Q: A cysteine that takes methyl groups off damaged DNA marks this site on the methylated-DNA--protein-cysteine methyltransferase from Youngiibacter. The binder is a nanobody, numbered sequentially along its chain.

Target: MKEAAVIKSNLGNIELEAEDGALTGLAFTSKPLEAPPAGSVLEEAARQLDEYFKGQRKEFTIPLAPHGTSFQERVWKELLNIPYGEAISYGELARRCDNPNAARAIGGAVGKNPIGVIIPCHRIISGDGTLGGYTGGTDFKKLLLKLEGVTWKQAD

Starting nanobody: QVQLVESGGGLVQAGGSLRLSCTASGRTFYIFEMAWFRQAPGKERDRVSAIQRDLGFTWYHDSVKGRFTISRDNAKNTVYLQMNSLKPEDTAVYYCAAREKFRLGENNPYDYWGQGTQVTVSS

Structure prediction before any mutation:
Amino acid sequence: MKEAAVIKSNLGNIELEAEDGALTGLAFTSKPLEAPPAGSVLEEAARQLDEYFKGQRKEFTIPLAPHGTSFQERVWKELLNIPYGEAISYGELARRCDNPNAARAIGGAVGKNPIGVIIPCHRIISGDGTLGGYTGGTDFKKLLLKLEGVTWKQAD
Amino acid sequence: QVQLVESGGGLVQAGGSLRLSCTASGRTFYIFEMAWFRQAPGKERDRVSAIQRDLGFTWYHDSVKGRFTISRDNAKNTVYLQMNSLKPEDTAVYYCAAREKFRLGENNPYDYWGQGTQVTVSS
């Protein structure tokens, strides 16, 4: 059974998607609010996300079922092991995935993460301590890292 | 379905200024972010600047920081690009683009594109 909701946050509206009681997607959206079904995994995810954005929650306990290749799913599983308030490099993530020479492929998998925030792809930074190149997504990454108390080196 | 219409392009002398506008029509409340791209002859299309519709977060390519300013008027579904201190290197077709959602990460494609407006900066 597939379910969806659109919830409010201080970073804008968030569309949540679930399948068979597990979260499959999270995206920022301007879609109108759509309340999660009562008692659903989406309702609980909404509650936990609200607590997270308020700085009151550091870990999520939502069932997750992100869909991808075996390589992608391994990378996303390792992202979940990065604690709140910490960040690691793409190279270190590659090592944790037993693929130390694959930093570029690791970056591709990180960028395909369908459940951002909860699977913490924002906790991956460049080896030199910067957030990486300019993209449309770095403002959200900065806000999440700032919420978590992580600092980074400013690129000139 | 969203349609984007750019305006404000033209010919300007180096050091001059132009202001581009892009107005969205259709299902515009689905738009999460709008952006300006540019493409010079023989080159790839590059993103110049972007602005989120609701929270107003902005992004600028390094080559335009301090010279270009993106802004929005949500009541008019319009974004603007104020281009100051223009250089011949800024000559390009400028395209407006929009996307309906953003997942964290760097590979979020833009869903809608305008037809483009020419900006020519003479020396």

How do they meet?

A: The binder's L104, in CDR3, reaches that cysteine, target C121, between target F28 and F140. CDR1 lies along target residues 28 to 31, and CDR2 covers the start of the helix bearing F140. All structures and outcomes here are computed, with no experiment behind them.

Q: Round 1 is R103L in the binder's CDR3. The arginine forms a salt bridge with target E17, hydrogen-bonds to the backbone of L26 and P114, and rests on A27. Tighter, looser or the same?

A: Tighter, by prediction, so it becomes the parent sequence. Leucine keeps only the A27 contact, but binder F102 now packs against target F28, and binder N107 pairs backbones with G111. Perhaps the smaller side chain lets the loop settle better.

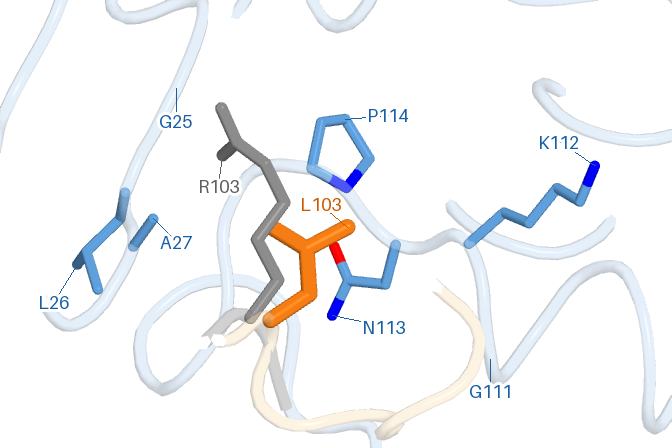
R103L near target L26, A27 and P114, with the old side chain gray, the new one orange and target residues blue. The close-ups each come from a single predicted structure, whose polar contacts are dashed; some don't hold up in repeat predictions, and the text doesn't count them.

Q: Round 2 is D54K+L55R+E106D+N107S. In CDR2, D54 hydrogen-bonds to target S30 and L55 touches L11. In CDR3, E106 lies against target Y134 and G137, while N107 bonds to the backbone of G108 and G111 and touches K112. What happens to binding?

A: It probably deteriorates sharply, and no reliable bound arrangement emerges. A charge replacing the leucine or lost backbone bonds could be responsible, but the changes cannot be separated.

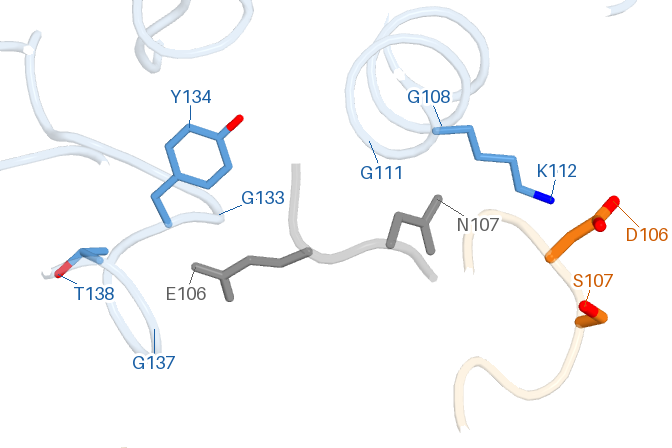
E106D+N107S overlaid on the parent's pose, near target G111, K112, Y134 and G137.

Q: Round 3 is F57K. This CDR2 ring rests on target D139 and F140. Should I prioritize it?

A: No, predicted binding falls steeply, and the nanobody has no dependable placement. Lysine might seem a partner for D139, but a flat, nonpolar ring apparently suits this helix surface better.

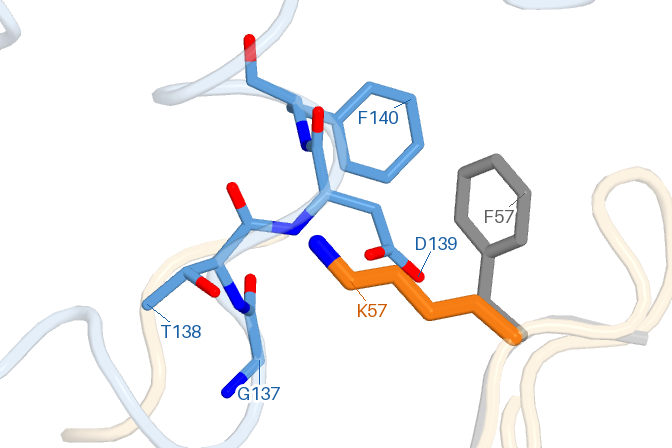
F57K overlaid on the parent's pose, beside target D139 and F140.

Q: Round 4 is Q52E+D54K, both in CDR2. Q52 packs against target F140, and D54 bonds to S30. I need a binder at least as good as the parent sequence. Does this clear the bar?

A: No, it is predicted to fall far short, with its position uncertain. Burying a carboxylate against F140 could be costly, though this pair does not isolate that.

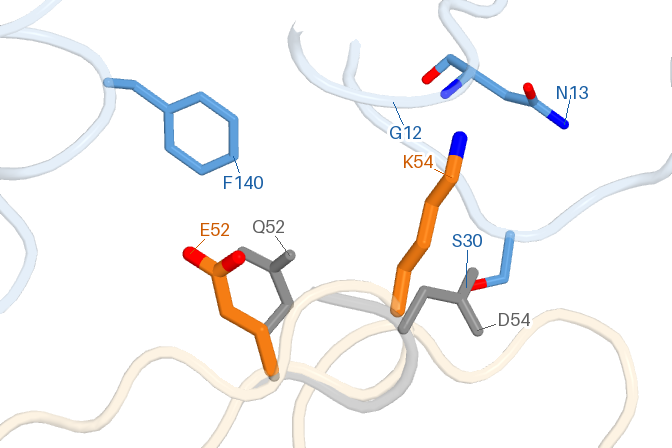
Q52E+D54K overlaid on the parent's pose, near target S30 and F140.

Q: Round 5 is F32T+F57W+E100H+F102Y. F32, in CDR1, contacts target F28, T29 and F140, and F57 covers D139 and F140. In CDR3, E100 grazes target F28 and T29, while F102 pairs backbones with F28 and touches both target rings. Which way does binding move?

A: Far downward in the prediction, with no trustworthy complex. Three aromatic residues around target F140 change together, which may disrupt their fit, but none can be singled out.

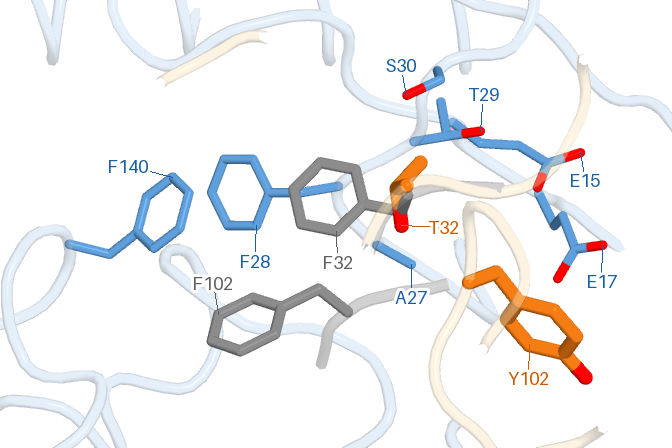
F32T+F102Y overlaid on the parent's pose, near target F28, T29 and F140.

Q: Round 6 is F32L alone, replacing the ring that meets target F28, T29 and F140. What is the verdict?

A: Much looser, as modelled, and the docking is unresolved. Leucine is still hydrophobic, so the position seems to need the breadth of a ring to span both target phenylalanines.

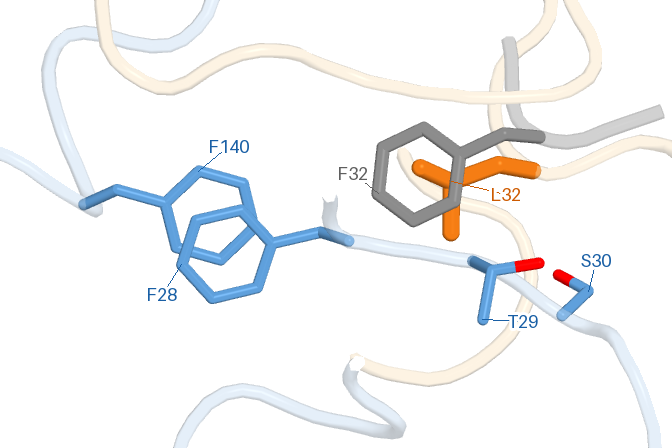
F32L beside target F28, T29 and F140.

Q: Round 7 is L103I, where the leucine touches target A27. What becomes of binding?

A: It is expected to deteriorate badly, with no convincing pose. That modest contact does not explain so large a drop. Isoleucine branches next to the backbone, unlike leucine or arginine, and might distort the loop.

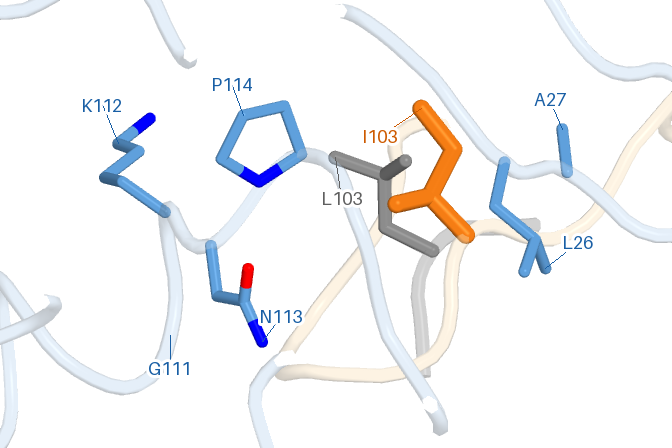
L103I near target L26, A27 and P114.

Q: Round 8 is F32L+W59N+E100L+L104I. F32 and E100 sit by target F28 and T29, and W59, in CDR2, lies on T135 and G136. L104 fills a pocket of target F28, G116, V117, C121, H122, F140 and L144. Is this worth making?

A: Deprioritize it: computed binding drops heavily and the binding mode is unclear. F32L does that much by itself, so the other changes cannot be judged.

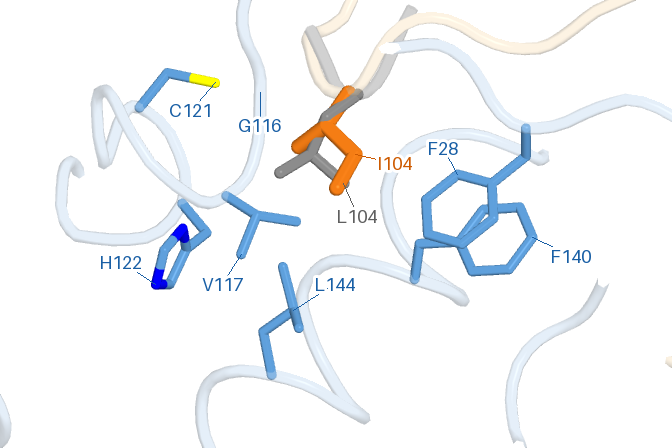
L104I among target F28, V117, C121, F140 and L144.

Q: Round 9 is F29S+W59S. Binder F29, in CDR1, touches target P32, and W59 covers T135 and G136. Does this at least match the parent sequence?

A: Yes, it is predicted to surpass it, and both changes carry forward. S29 just brushes target S30, and S59 keeps the G136 contact. Binder L55 now reaches target F140, and framework H61 meets T135. Less bulk at the edges may improve the seating, though neither serine is tested alone.

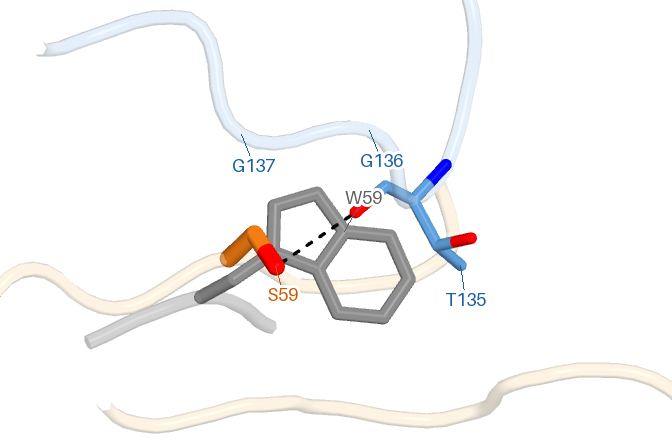
W59S beside target T135, G136 and G137.

Q: Round 10 is F57K+F102Y. In the new parent, F57 lies across target D139, F140 and L143, while F102 packs and pairs backbones with F28. Up or down?

A: The prediction goes a long way down. Y102 keeps the F28 interactions and adds F140, but K57 finds no lasting partner. Binder L55 loses target L11 and F140, and binder Y30 loses P32. Given round 3, the lysine is the likelier main cause.

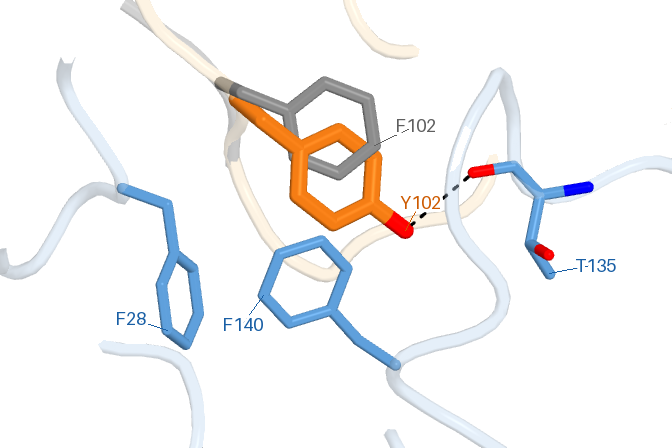
F102Y near target F28, T135 and F140.

Q: Round 11 is L55R+F57K. L55 touches target L11 and F140, and F57 covers D139, F140 and L143. Tighter, looser or unchanged?

A: Far looser by prediction, without a settled orientation. Both changes put charge on a largely nonpolar patch, which probably favors the original hydrophobic pair.

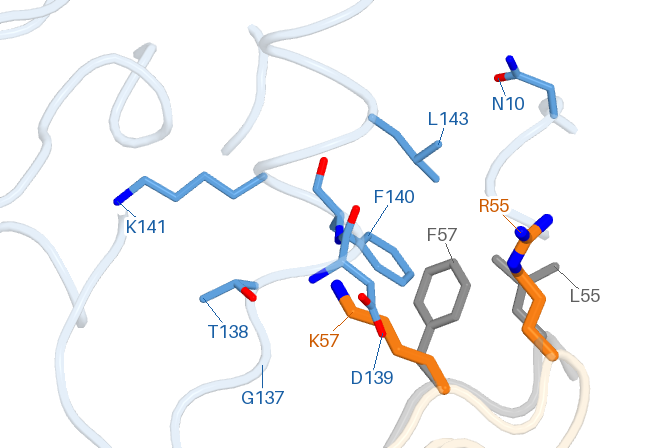
L55R+F57K overlaid on the parent's pose, near target D139, F140 and L143.

Q: Round 12 is E100Y+E106Q. E100 only skims target F28 and T29, while E106 rests on G137 and bonds to its backbone. How does binding respond?

A: It probably weakens greatly, and no pose stands out. Tyrosine may crowd the loop, or glutamine may be a poorer acceptor for the backbone bond. The contacts do not decide it.

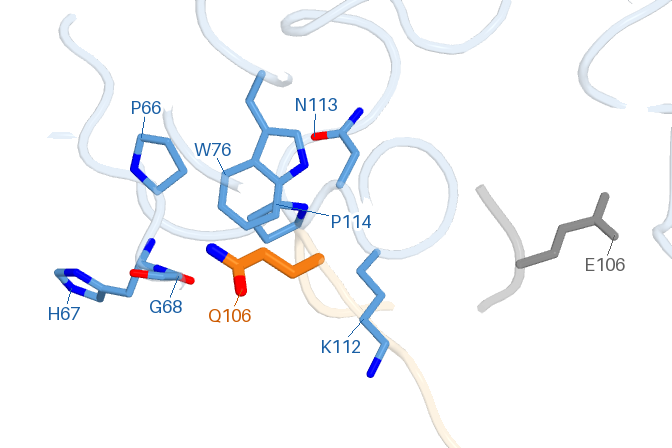
E106Q overlaid on the parent's pose, with target W76, K112, N113 and P114 drawn.

Q: Round 13 is S29F+D54R+L103R+N107D. Binder S29 brushes target S30, D54 bonds to it, and L103 touches A27 and P114. N107 holds the backbone of target G108 and G111 and touches K112. Should this get priority?

A: No, expected binding falls a great deal, and the complex is poorly defined. Two changes reverse substitutions from improved designs, and aspartate lacks asparagine's side-chain hydrogen-bond donor. Any of these could contribute.

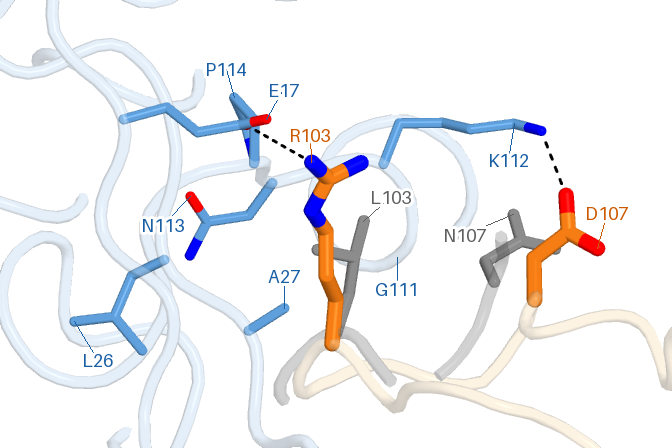
L103R+N107D near target E17, A27, G111 and K112.

Q: Round 14 is F102Y alone, at the residue that packs and pairs backbones with target F28. Does it meet the parent's standard?

A: No, it falls short in the prediction, though less severely than round 10. Tyrosine keeps F28 and gains F140, but binder F32 loses target F140, K101 loses a salt bridge to E17, and N107 loses K112. The added hydroxyl may nudge its neighbors aside.

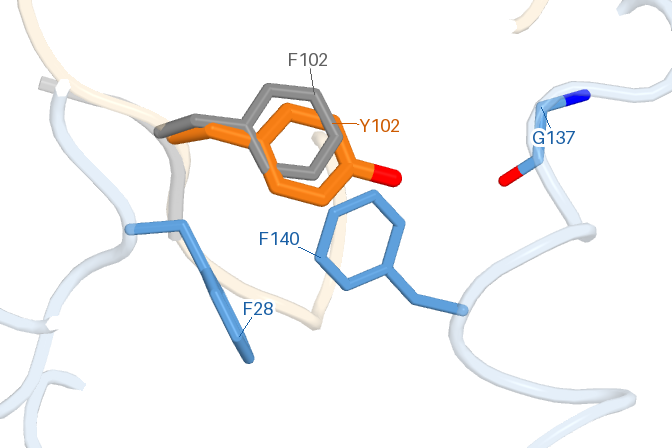
F102Y near target F28, G137 and F140.

Q: Round 15 is D54K+F102Y+E106D+P109D. D54 bonds to target S30, F102 engages F28, and E106 bonds to G137. P109, in CDR3, has no persistent target contact. In which direction does binding go?

A: Upward, according to the prediction, and all four changes are kept. D109 forms a salt bridge with target K112. Y102 retains F28, packs on G137 and F140, and hydrogen-bonds to the G137 backbone, while the shorter D106 moves to G136. K54 has no stable contact. Binder N107 trades its earlier bonds for a different one to the G111 backbone, and H61 leaves T135.

Aspartate may free G137 for the tyrosine, which would explain why F102Y fares differently here, and the new salt bridge may help too. No change earns the credit alone.

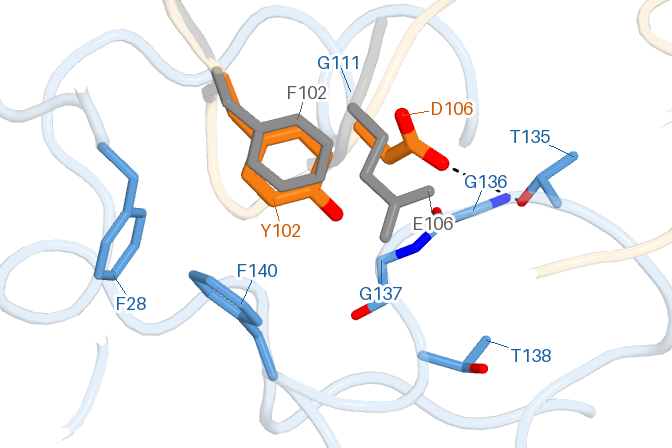
F102Y+E106D near target F28, G136, G137 and F140.

Q: Which design is best overall?

A: The round 15 design, which carries F29S+D54K+W59S+F102Y+R103L+E106D+P109D. Its interface is confidently modelled, and its predicted binding is far better than the start's.

Final nanobody: QVQLVESGGGLVQAGGSLRLSCTASGRTSYIFEMAWFRQAPGKERDRVSAIQRKLGFTSYHDSVKGRFTISRDNAKNTVYLQMNSLKPEDTAVYYCAAREKYLLGDNNDYDYWGQGTQVTVSS

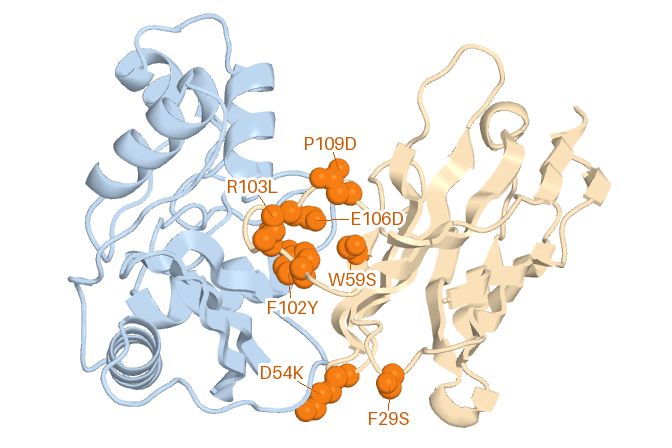
The final complex, with the target pale blue, the binder pale orange and side chains that differ from the start as orange spheres.

Q: What does this target want from a binder?

A: The predictions favor a hydrophobic core around target F28 and F140. Single changes support phenylalanine at binder 32 and 57, and leucine at 103 over arginine or isoleucine. L104 fills the C121 pocket, and Q52 and L55 flank F140, though none of these is changed alone. Binder 102 pairs backbones with target F28 and carries an aromatic ring, with tyrosine favored only alongside the other round 15 changes.

At the rim, the favored combination has serines at 29 and 59, aspartate at 106, N107 on the target backbone, and aspartate at 109 facing target K112. The bond from binder 54 to target S30 appears dispensable.

The predictions argue against shrinking F32, putting lysine at 57 or placing isoleucine at 103, and more tentatively against charge at 52 or 55.